The target is the tyrosine recombinase XerC from Peptoniphilus.

Target sequence: MSWRKIGKNKYKMEVERQVDGERKRKSVTYNTNLKGRDLNRFMQARENEIYDRLGEPEETVDYSEITYRQFVDVFLSHIDVEARTVHFYKDFLMGRTMERFGDKKIKDIKKVHIVDYMKHLKKVISKKTGEPLSPKTIKHYRDCLRALFNYAEDLKIISETPVHNIKINPVPNQVQGRYYEPDQLDKVMEALQDKGDFKYYVFFVLQLYTGCRPSEIYGLMWDKIDFDRSMITIDQALVLSRESVGYVLKPTKTCDTRTKPLPGSLLQLLERLKSESLGVTNYVFTNSKGNHLVQDAFRKYLKKFCSKHDLPYIPPYGIRHTTGTILAAKGIPVANVAKQLGHASTQTTSKYIHATRSVDEEAENILAEIAKPKLKLVK

Starting minibinder sequence: SIYLLLFMFLEVMAADALATGDIDALEMVADIFEENRPEYRRKLDPRNWRRYERLHRMVREKYEERRRQ

Predicted structure:
């Protein structure tokens, strides 16, 4: 038997072949969900491939003309067979990097081409998120390219790696000047309130108030909203998994965990949103079936809504930066806001927030019962 | 309306100033309530306008109480 199960979805293949009186051997580990006949067909095909390769003469391969595309395959076969490590390299060496370099010879890729590609990456907006690539992500592109070209140098395909001394300097944020002006924000907020999907209006307002990343709001659950103390805790994000299918809740670092007071005006919106919830999951923001939203849902909605209504569109990343500008423009001192919001996380301050909410609601109910002149709504 | 967003921050600032009793914070918050009052009245829904008026009154009364001390 050439292969055996060594764990859940994990198999070890060992193949031997006699070549010119010499015994040659190869061992490979496979991870697969395949079962029964499909597993057997897969393993037989892999066995035949390995057996045939063992029969090939050990080649002194002239790699002088090897392309980037071909060399990525060589590199990935060289590195540790751990699926997580292979997946990491594939994320950064394939896709847009393959589009740029795939047909170029490894020997012809020079430092200037790598520098130009890094500059290009700083301008990229992720189609998946609608946001710029993070500095950390750009660093991963460089690090994976460095590993690839270091291996090419080790194999003597090139005499010197083109990735040597490539620094990822802090770059000006390409969207740093992209935020709503007061009049623009006012138009968008009023249109969302009047004509928009209520959950996405609340999403927008909550992002403006908290400054949270969209992923942190996608991951927000009802048990993180303390209606009795008028507090919200932001300690997790919903992100696409790289290791499995679908989404995972990723805890924020302890230093990034935030507890913020919730004003009565925002609690009012959240209470309505909860009353309209299907209750299928504990997520605050859900699709029509009551499950979590996909990572792109708010961005797609907002872009389409703004286009439909001829409104200015700023990507959700830029929304995070709008609030400070609006506060300053309207005479609310930003430094004092930050200080007072830090104080307002105390139990004593929460009691004042809660008390004014409860009294206001009670008084409003009493006035609705008693008052007789029709009130004109201010628009 | 941006005045809803502004009011969300003003609510928390008012509650904090009330909780601490800091006379400088109370005075600052009272001034902010006055600065754009016509716009808040025009833009806030009736329920939030009542919160606005109540908080403004509470801040002003607390400021006067603390100023005498």
């Amino acid at each position: 038997m050439s292969w055996r199960k060594i764990g859940k979805n994990k198999y070890k293949m060992e193949v031997e072949r006699q070549v010119d009186g010499e015994r040659k051997r190869k061992s490979v580990t496979y991870n697969t969900n395949l079962k029964g006949r499909d597993l057997n067909r897969f393993m037989q095909a892999r066995e035949n491939e390995i057996y045939d390769r063992l029969g090939e003469p050990e080649e002194t391969v002239d790699y002088s003309e090897i392309t980037y595309r071909q060399f990525v395959d060589v590199f990935l076969s060289h590195i540790d067979v751990e699926a997580r490590t292979v997946h990491f390299y594939k994320d950064f060496l394939m896709g847009r990097t393959m589009e740029r370099f795939g047909d170029k010879k490894i020997k012809d890729i020079k430092k200037v081409h790598i520098v130009d590609y890094m500059k290009h990456l700083k301008k990229v907006i992720s189609k998946k998120t609608g946001e710029p690539l993070s500095p950390k992500t750009i660093k991963h592109y460089r690090d994976c390219l460095r590993a690839l070209f270091n291996y090419a140098e080790d194999l003597k395909i090139i005499s010197e790696t083109p990735v040597h001394n490539i620094k990822i300097n802090p770059v000006p944020n390409q969207v740093q000047g992209r935020y709503y002006e007061p009049d623009q924000l006012d138009k968008v907020m009023e249109a969302l309130q009047d004509k928009g999907d209520f959950k996405y209006y609340v999403f927008f307002v909550l992002q403006l108030y908290t400054g949270c990343r969209p992923s942190e709001i996608y991951g927000l659950m009802w048990d993180k909203i303390d209606f009795d103390r008028s507090m919200i805790t932001i300690d997790q994000a919903l992100v696409l998994s790289r290791e499995s299918v679908g989404y995972v809740l990723k805890p924020t670092k302890t230093c990034d965990t935030r507890t913020k007071p919730l004003p009565g005006s925002l609690l009012q919106l959240l209470e309505r949103l909860k009353s309209e919830s299907l209750g299928v999951t504990n997520y605050v923001f859900t699709n029509s079936k009551g499950n979590h939203l996909v990572q792109d849902a708010f961005r797609k909605y907002l872009k389409k809504f703004c286009s439909k209504h001829d409104l200015p569109y700023i990507p959700p990343y830029g929304i995070r930066h709008t609030t400070g500008t609006i506060l300053a423009a309207k005479g609310i001192p930003v430094a004092n806001v930050a200080k007072q919001l830090g104080h307002a996380s105390t139990q004593t301050t929460s009691k004042y927030i809660h008390a004014t909410r409860s009294v206001d609601e009670e008084a409003e109910n009493i006035l609705a019962e008693i008052a007789k002149p029709k009130l004109k709504l201010v628009k | 309306s941006i005045y809803l967003l502004l009011f969300m921050f003003l609510e928390v600032m008012a509650a904090d100033a009330l909780a601490t009793g800091d006379i400088d914070a109370l005075e600052m918050v009272a001034d902010i309530f006055e600065e754009n009052r016509p716009e808040y009245r025009r833009k806030l829904d009736p329920r939030n306008w009542r919160r606005y008026e109540r908080l403004h009154r509470m801040v002003r009364e607390k400021y006067e109480e603390r100023r005498r001390q």

All structures and effects described here are predictions from a structural model, plausible but untested by experiment.

## Mutant 1: Ser1Arg + Ala19Ile + Arg41Tyr

The starting design is the first reference. Its N-terminal Ser1 touches target Glu190, Ala19 in helix 1 rests on target Thr348 and Tyr352, and Arg41 in helix 3 has no stable partner.

The predicted effect is strongly negative, and the mutations are dropped. Arg1 forms salt bridges with target Glu190 and Asp194, while Ile19 exchanges target Tyr352 for Thr349. Binder Phe7 and Met8 both lose target Ser265, suggesting that helix 1 sits less well despite the added charge pairs.

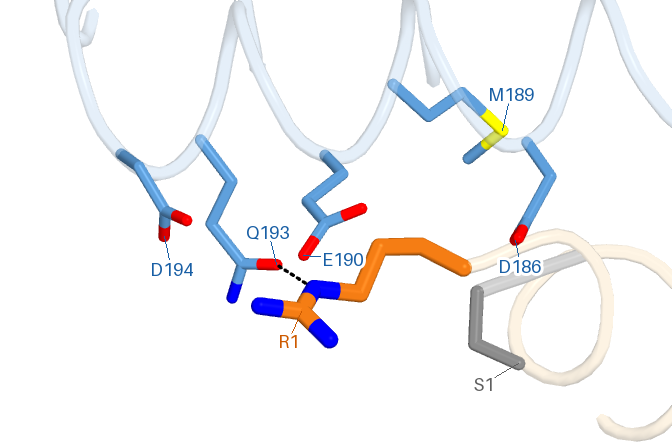
Ser1Arg, with the old side chain in gray, the new one in orange, and target residues including Glu190 and Asp194 in blue. Here and below, any dashes link polar atoms that lie close in one sampled model; a bond that most other predictions lack is treated as absent in the text.

## Mutant 2: Asp16His + Asn48Ser

Asp16 in helix 1 lies against target Gln340 and His343, and Asn48 in helix 4 against target Ser265.

The pair is predicted to be neutral, so the reference stays. His16 retains only target Gln340, and Ser48 hydrogen-bonds to target Ser265. Small gains and losses may cancel.

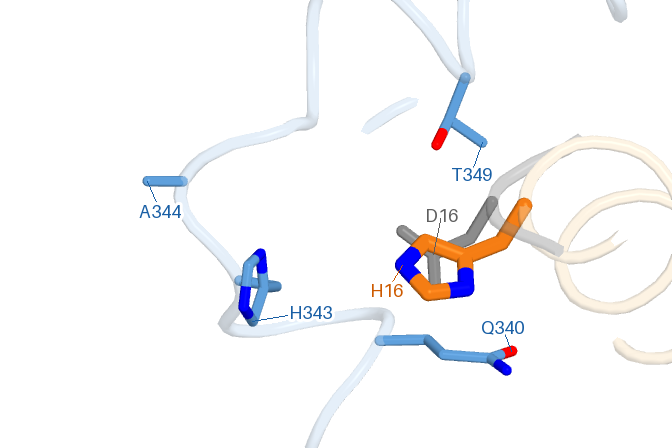
Asp16His beside target Gln340 and His343.

## Mutant 3: Tyr3Arg + Asn36Met + Tyr40Met

Tyr3 in helix 1 and loop residue Asn36 graze target Lys330, while binder Tyr40 makes no lasting contact.

The modelled interface deteriorates sharply, and nothing is kept. Met36 settles against target Lys330 and Ile332, but Arg3 brings a positive charge near that same lysine. Repulsion is a plausible cause, though the mutations are not tested separately.

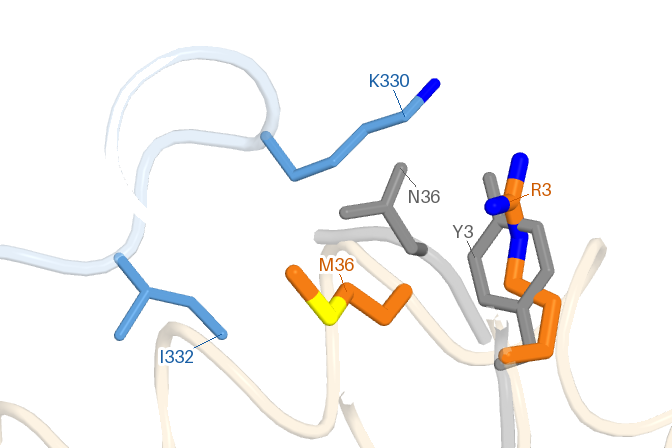
Asn36Met + Tyr3Arg near target Lys330 and Ile332.

## Mutant 4: Met13Tyr + Asp16His

In helix 1, Met13 contacts target Ile332, Val337 and Gln340, and Asp16 meets target Gln340 and His343.

This mutant is expected to enhance affinity and becomes the reference. Tyr13 only brushes the target, while His16 stays on target Gln340 and hydrogen-bonds to Ser345. That bond may help, but His16 also appeared in neutral mutant 2, so neither mutation can take sole credit.

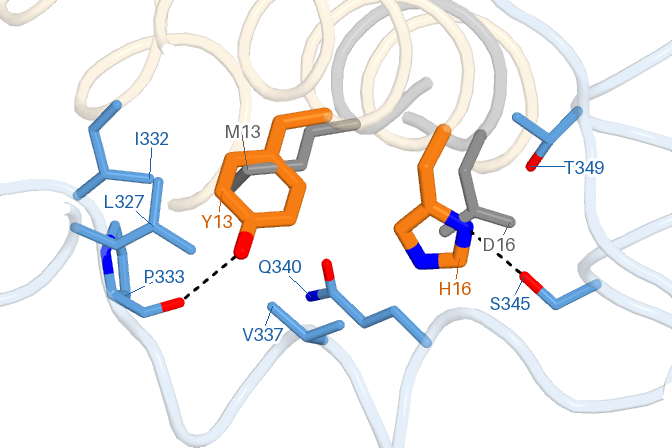
Met13Tyr + Asp16His with target Val337, Gln340 and Ser345.

## Mutant 5: Ala19Asn + Asp45Glu

Binder Ala19 sits on target Thr348 and Tyr352, and loop residue Asp45 hydrogen-bonds to target Gln268.

The modelled interface holds level, and the reference is retained. Both replacements keep the same partners, which probably explains the tolerance.

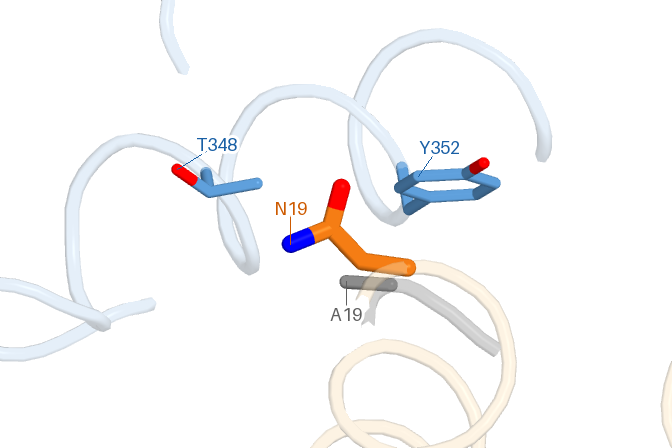
Ala19Asn against target Thr348 and Tyr352.

## Mutant 6: Met8Gln + Arg54Trp

Met8 in helix 1 nestles among target Val205, Tyr209, Pro263, Ser265 and Leu266. Arg54 in helix 4 touches target Val359 and pairs with Asp360.

The combination is computed to be highly unfavorable and is discarded. The binder can no longer be placed reliably, so its contacts are unknown. A polar amide in a largely hydrophobic pocket is a likely cost, although replacing the arginine may also matter.

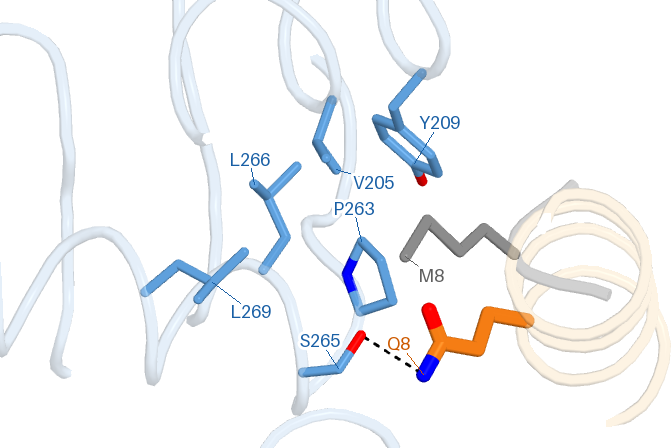
Met8Gln among target Val205, Tyr209 and Leu266.

## Mutant 7: Glu27Arg + Lys43Arg + Arg51Ala

Glu27 in helix 2 has no regular target partner. Lys43 in helix 3 forms a salt bridge with target Glu190, and Arg51 in helix 4 touches target Gly264 and hydrogen-bonds to Gln268.

The predicted effect is negligible, leaving the reference in place. Arg43 pairs with target Asp186 and Glu190, whereas Ala51 falls out of contact. Either Arg51 is dispensable or the other mutations offset its loss.

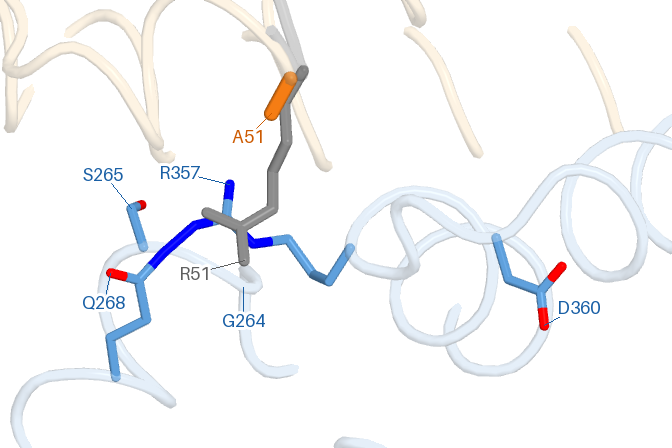
Arg51Ala near target Gly264, Gln268 and Asp360.

## Mutant 8: Leu5Asn + Val12Tyr + Arg51Tyr

In helix 1, Leu5 leans on target Leu208, and Val12 fits among target Tyr209, Pro261, Pro263 and Leu341. Binder Arg51 contacts target Gly264 and Gln268.

This set is predicted to be severely deleterious and is not adopted. No dependable binding geometry emerges. Asn5 plausibly sacrifices hydrophobic packing, and Tyr12 may be too large for the space valine occupies.

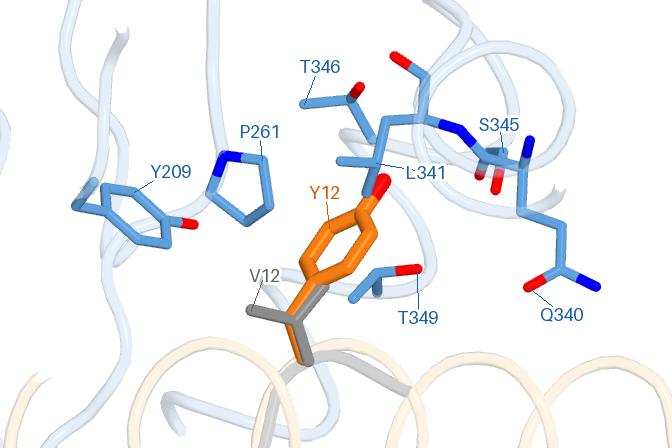
Val12Tyr laid onto the reference pose, near target Tyr209, Pro261 and Leu341.

## Mutant 9: Val12Ile + Asp45Ser + Arg54Phe

Binder Val12 occupies the hydrophobic site around target Pro261, Asp45 bonds to target Gln268, and Arg54 meets target Val359 and Asp360.

Affinity is expected to stay about the same, and the reference stands. Ile12 trades target Leu341 for Ile353, Ser45 loses its hydrogen bond, and Phe54 keeps only target Val359. Position 12 seems to accept a slightly larger aliphatic group.

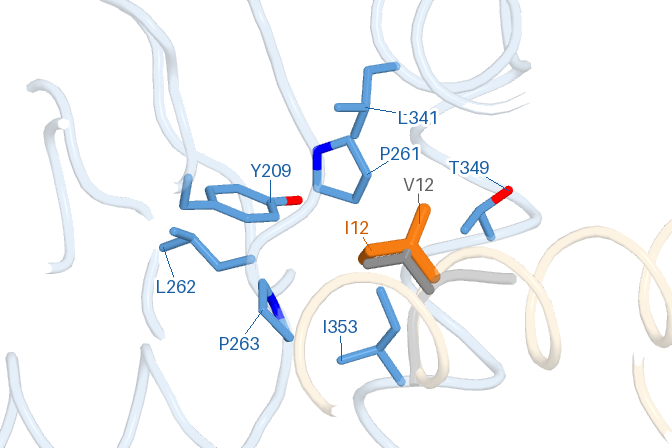
Val12Ile among target Tyr209, Pro261, Pro263 and Ile353.

## Mutant 10: Ile2Ser + Tyr13Phe

Ile2 begins helix 1 against target Pro182, Asp186 and Ile326. Binder Tyr13 skims target Pro333, Val337 and Gln340.

The predicted effect is negative, so neither is kept. Ser2 adds a hydrogen bond to target Asp186 and touches Leu185, but leaves Pro182 and Ile326. Phe13 rests on target Ile332 and Val337. The new bond may not repay the loss of isoleucine's nonpolar surface.

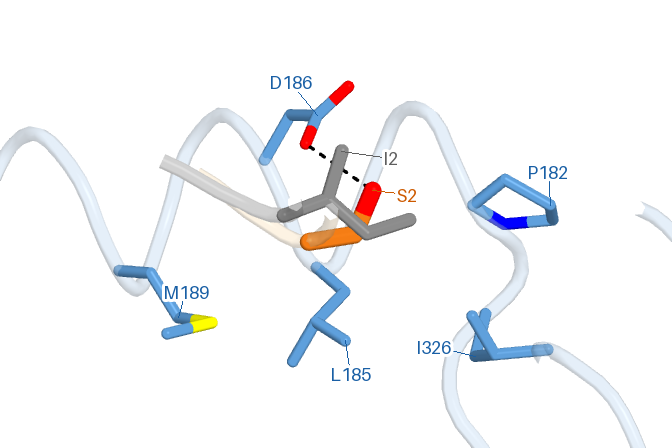
Ile2Ser beside target Pro182, Leu185 and Asp186.

## Mutant 11: Glu11Asp + Tyr13Phe + Leu55Tyr

Glu11 in helix 1 hydrogen-bonds to the backbone of target Gly264 and Ser265, and to the serine side chain. Binder Tyr13 makes only glancing contacts, and Leu55 in helix 4 touches target Thr356.

These mutations are expected to reduce affinity and are set aside. Phe13 meets target Gln340 and Tyr55 bonds to target Thr356, but Asp11 loses the bonds to target Ser265. The shorter acid probably cannot reach far enough, though its effect is not isolated.

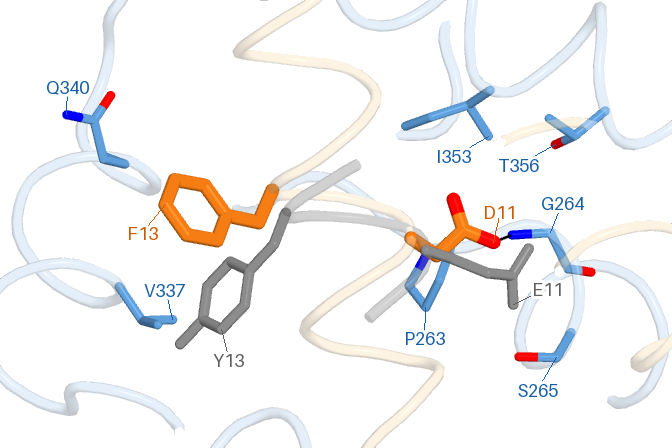
Glu11Asp + Tyr13Phe with target Gly264, Ser265 and Gln340.

## Mutant 12: His16Tyr + Asp45Leu + Leu55Phe

Binder His16 contacts target Gln340 and Ser345, Asp45 bonds to target Gln268, and Leu55 lies on target Thr356.

The modelled interface deteriorates, and the reference is unchanged. Tyr16 hydrogen-bonds to target Gln340 instead of Ser345, Leu45 gives up target Gln268, and Phe55 stays on target Thr356. Binder Glu11 also loses its bond to the backbone of target Ser265, so several polar losses may add up.

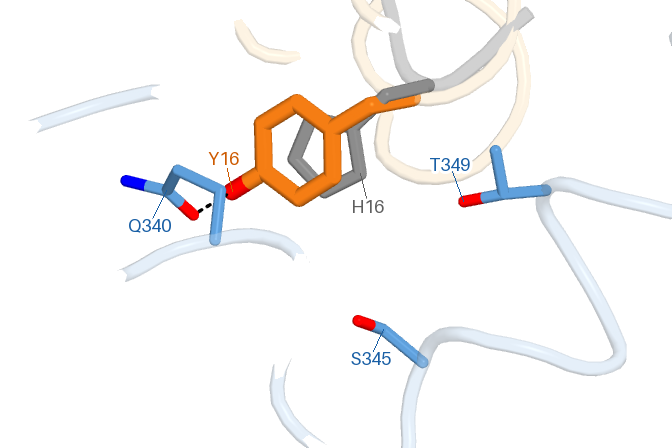
His16Tyr beside target Gln340 and Ser345.

## Mutant 13: Leu5Met + Lys43Leu

Binder Leu5 touches target Leu208, and Lys43 pairs with target Glu190.

The result is computed to be unfavorable, and both are dropped. Met5 reaches further, adding target Leu185, Thr323 and Ile326, but Leu43 disengages. The lost salt bridge may outweigh the extra packing, or flexible methionine may fit less well than leucine.

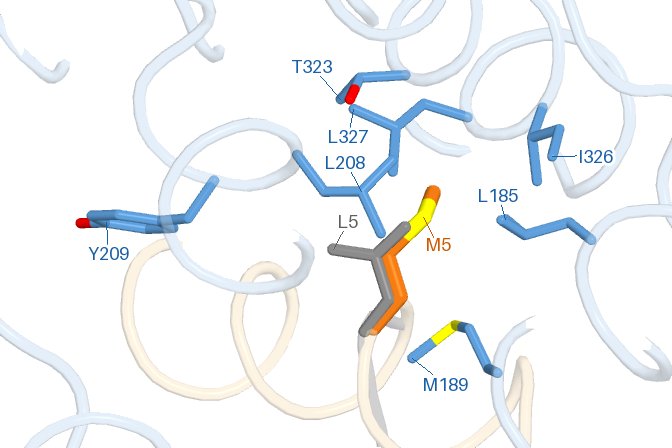
Leu5Met among target Leu185, Leu208, Thr323 and Ile326.

## Mutant 14: Val12Tyr + Lys43Tyr + Arg47Tyr

Binder Val12 fills its site by target Tyr209 and Pro261, and Lys43 pairs with target Glu190. Arg47 in helix 4 touches target Gln268 and forms a salt bridge with Glu364.

A large drop in affinity is predicted, and the reference remains. The binder shifts, Tyr12 now meets target Pro261 and Val337, and the salt bridges vanish. As in mutant 8, crowding at position 12 is a reasonable suspect, here alongside lost charge pairing.

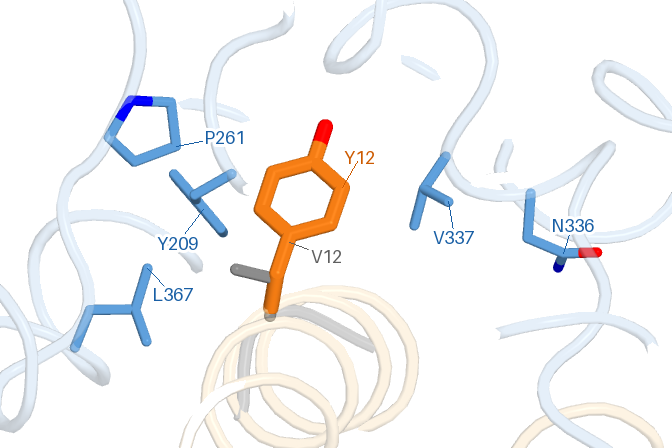
Val12Tyr near target Pro261 and Val337, with the old binder laid onto the new pose.

## Mutant 15: Tyr13Leu + Ala25Glu + Glu35Lys

Binder Tyr13 lightly touches target Pro333, Val337 and Gln340. Ala25 in helix 2 and loop residue Glu35 have no persistent target contacts.

This mutant is predicted to be beneficial and becomes the reference. Leu13 packs against target Pro333, Asn336 and Val337, while Glu25 and Lys35 merely graze target Gln340 and Gly331, respectively. Binder Met28 gains target Asn336, and Ile32 gains target Pro333. Leucine may let this region close more snugly, though the charged replacements could contribute. The bond from binder His16 to target Ser345 disappears, suggesting it is not essential.

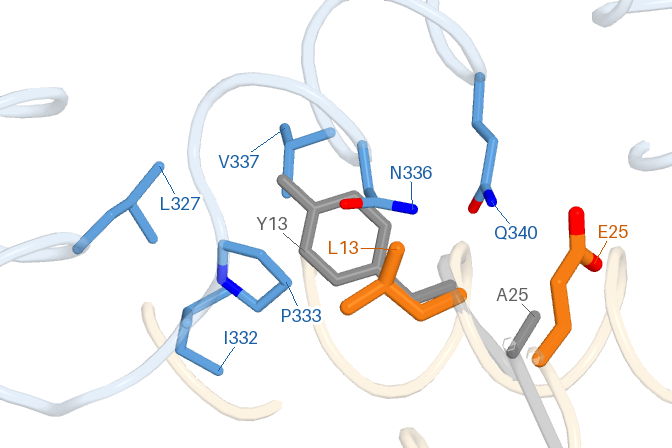
Tyr13Leu + Ala25Glu with target Pro333, Asn336, Val337 and Gln340.

## What the predictions favor

The best design overall is mutant 15. Relative to the start it carries Met13Leu + Asp16His + Ala25Glu + Glu35Lys, and its confidently modelled interface is greatly improved.

Final sequence: SIYLLLFMFLEVLAAHALATGDIDELEMVADIFEKNRPEYRRKLDPRNWRRYERLHRMVREKYEERRRQ

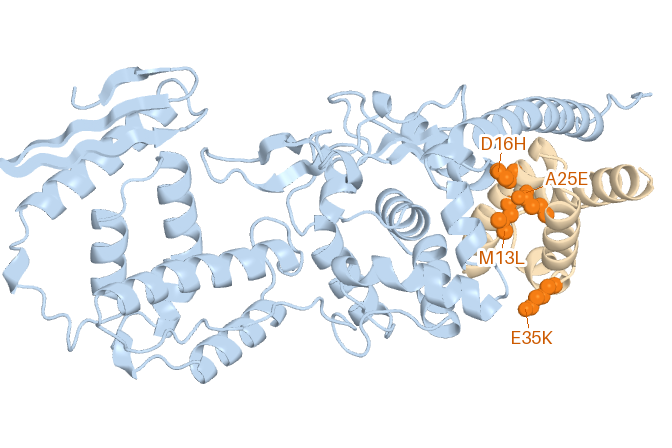
The final complex, with the target in pale blue, the binder in pale orange, and side chains that differ from the start as orange spheres.

Binder helix 1 carries the modelled interface. Ile2, Leu5, Leu6, Met8, Phe9 and Val12 cover a largely hydrophobic target surface that includes Leu185, Leu208, Tyr209, Pro263, Leu327 and Leu341. The predictions favor keeping this binder face nonpolar, with valine or isoleucine at position 12, leucine at 13 and histidine at 16. They also favor a glutamate at 11, long enough to reach target Gly264 and Ser265, and positive side chains at 43 and 47, facing target Asp186, Glu190 and Glu364. Binder positions 45, 48, 51 and 54 accept some substitutions.

Because every mutant combines mutations, the warnings are inferences. The predictions argue against polar residues at binder positions 2, 5 and 8, a bulky ring at 12, a shorter acid at 11, an uncharged residue at 43, and a positive charge at 3 beside target Lys330.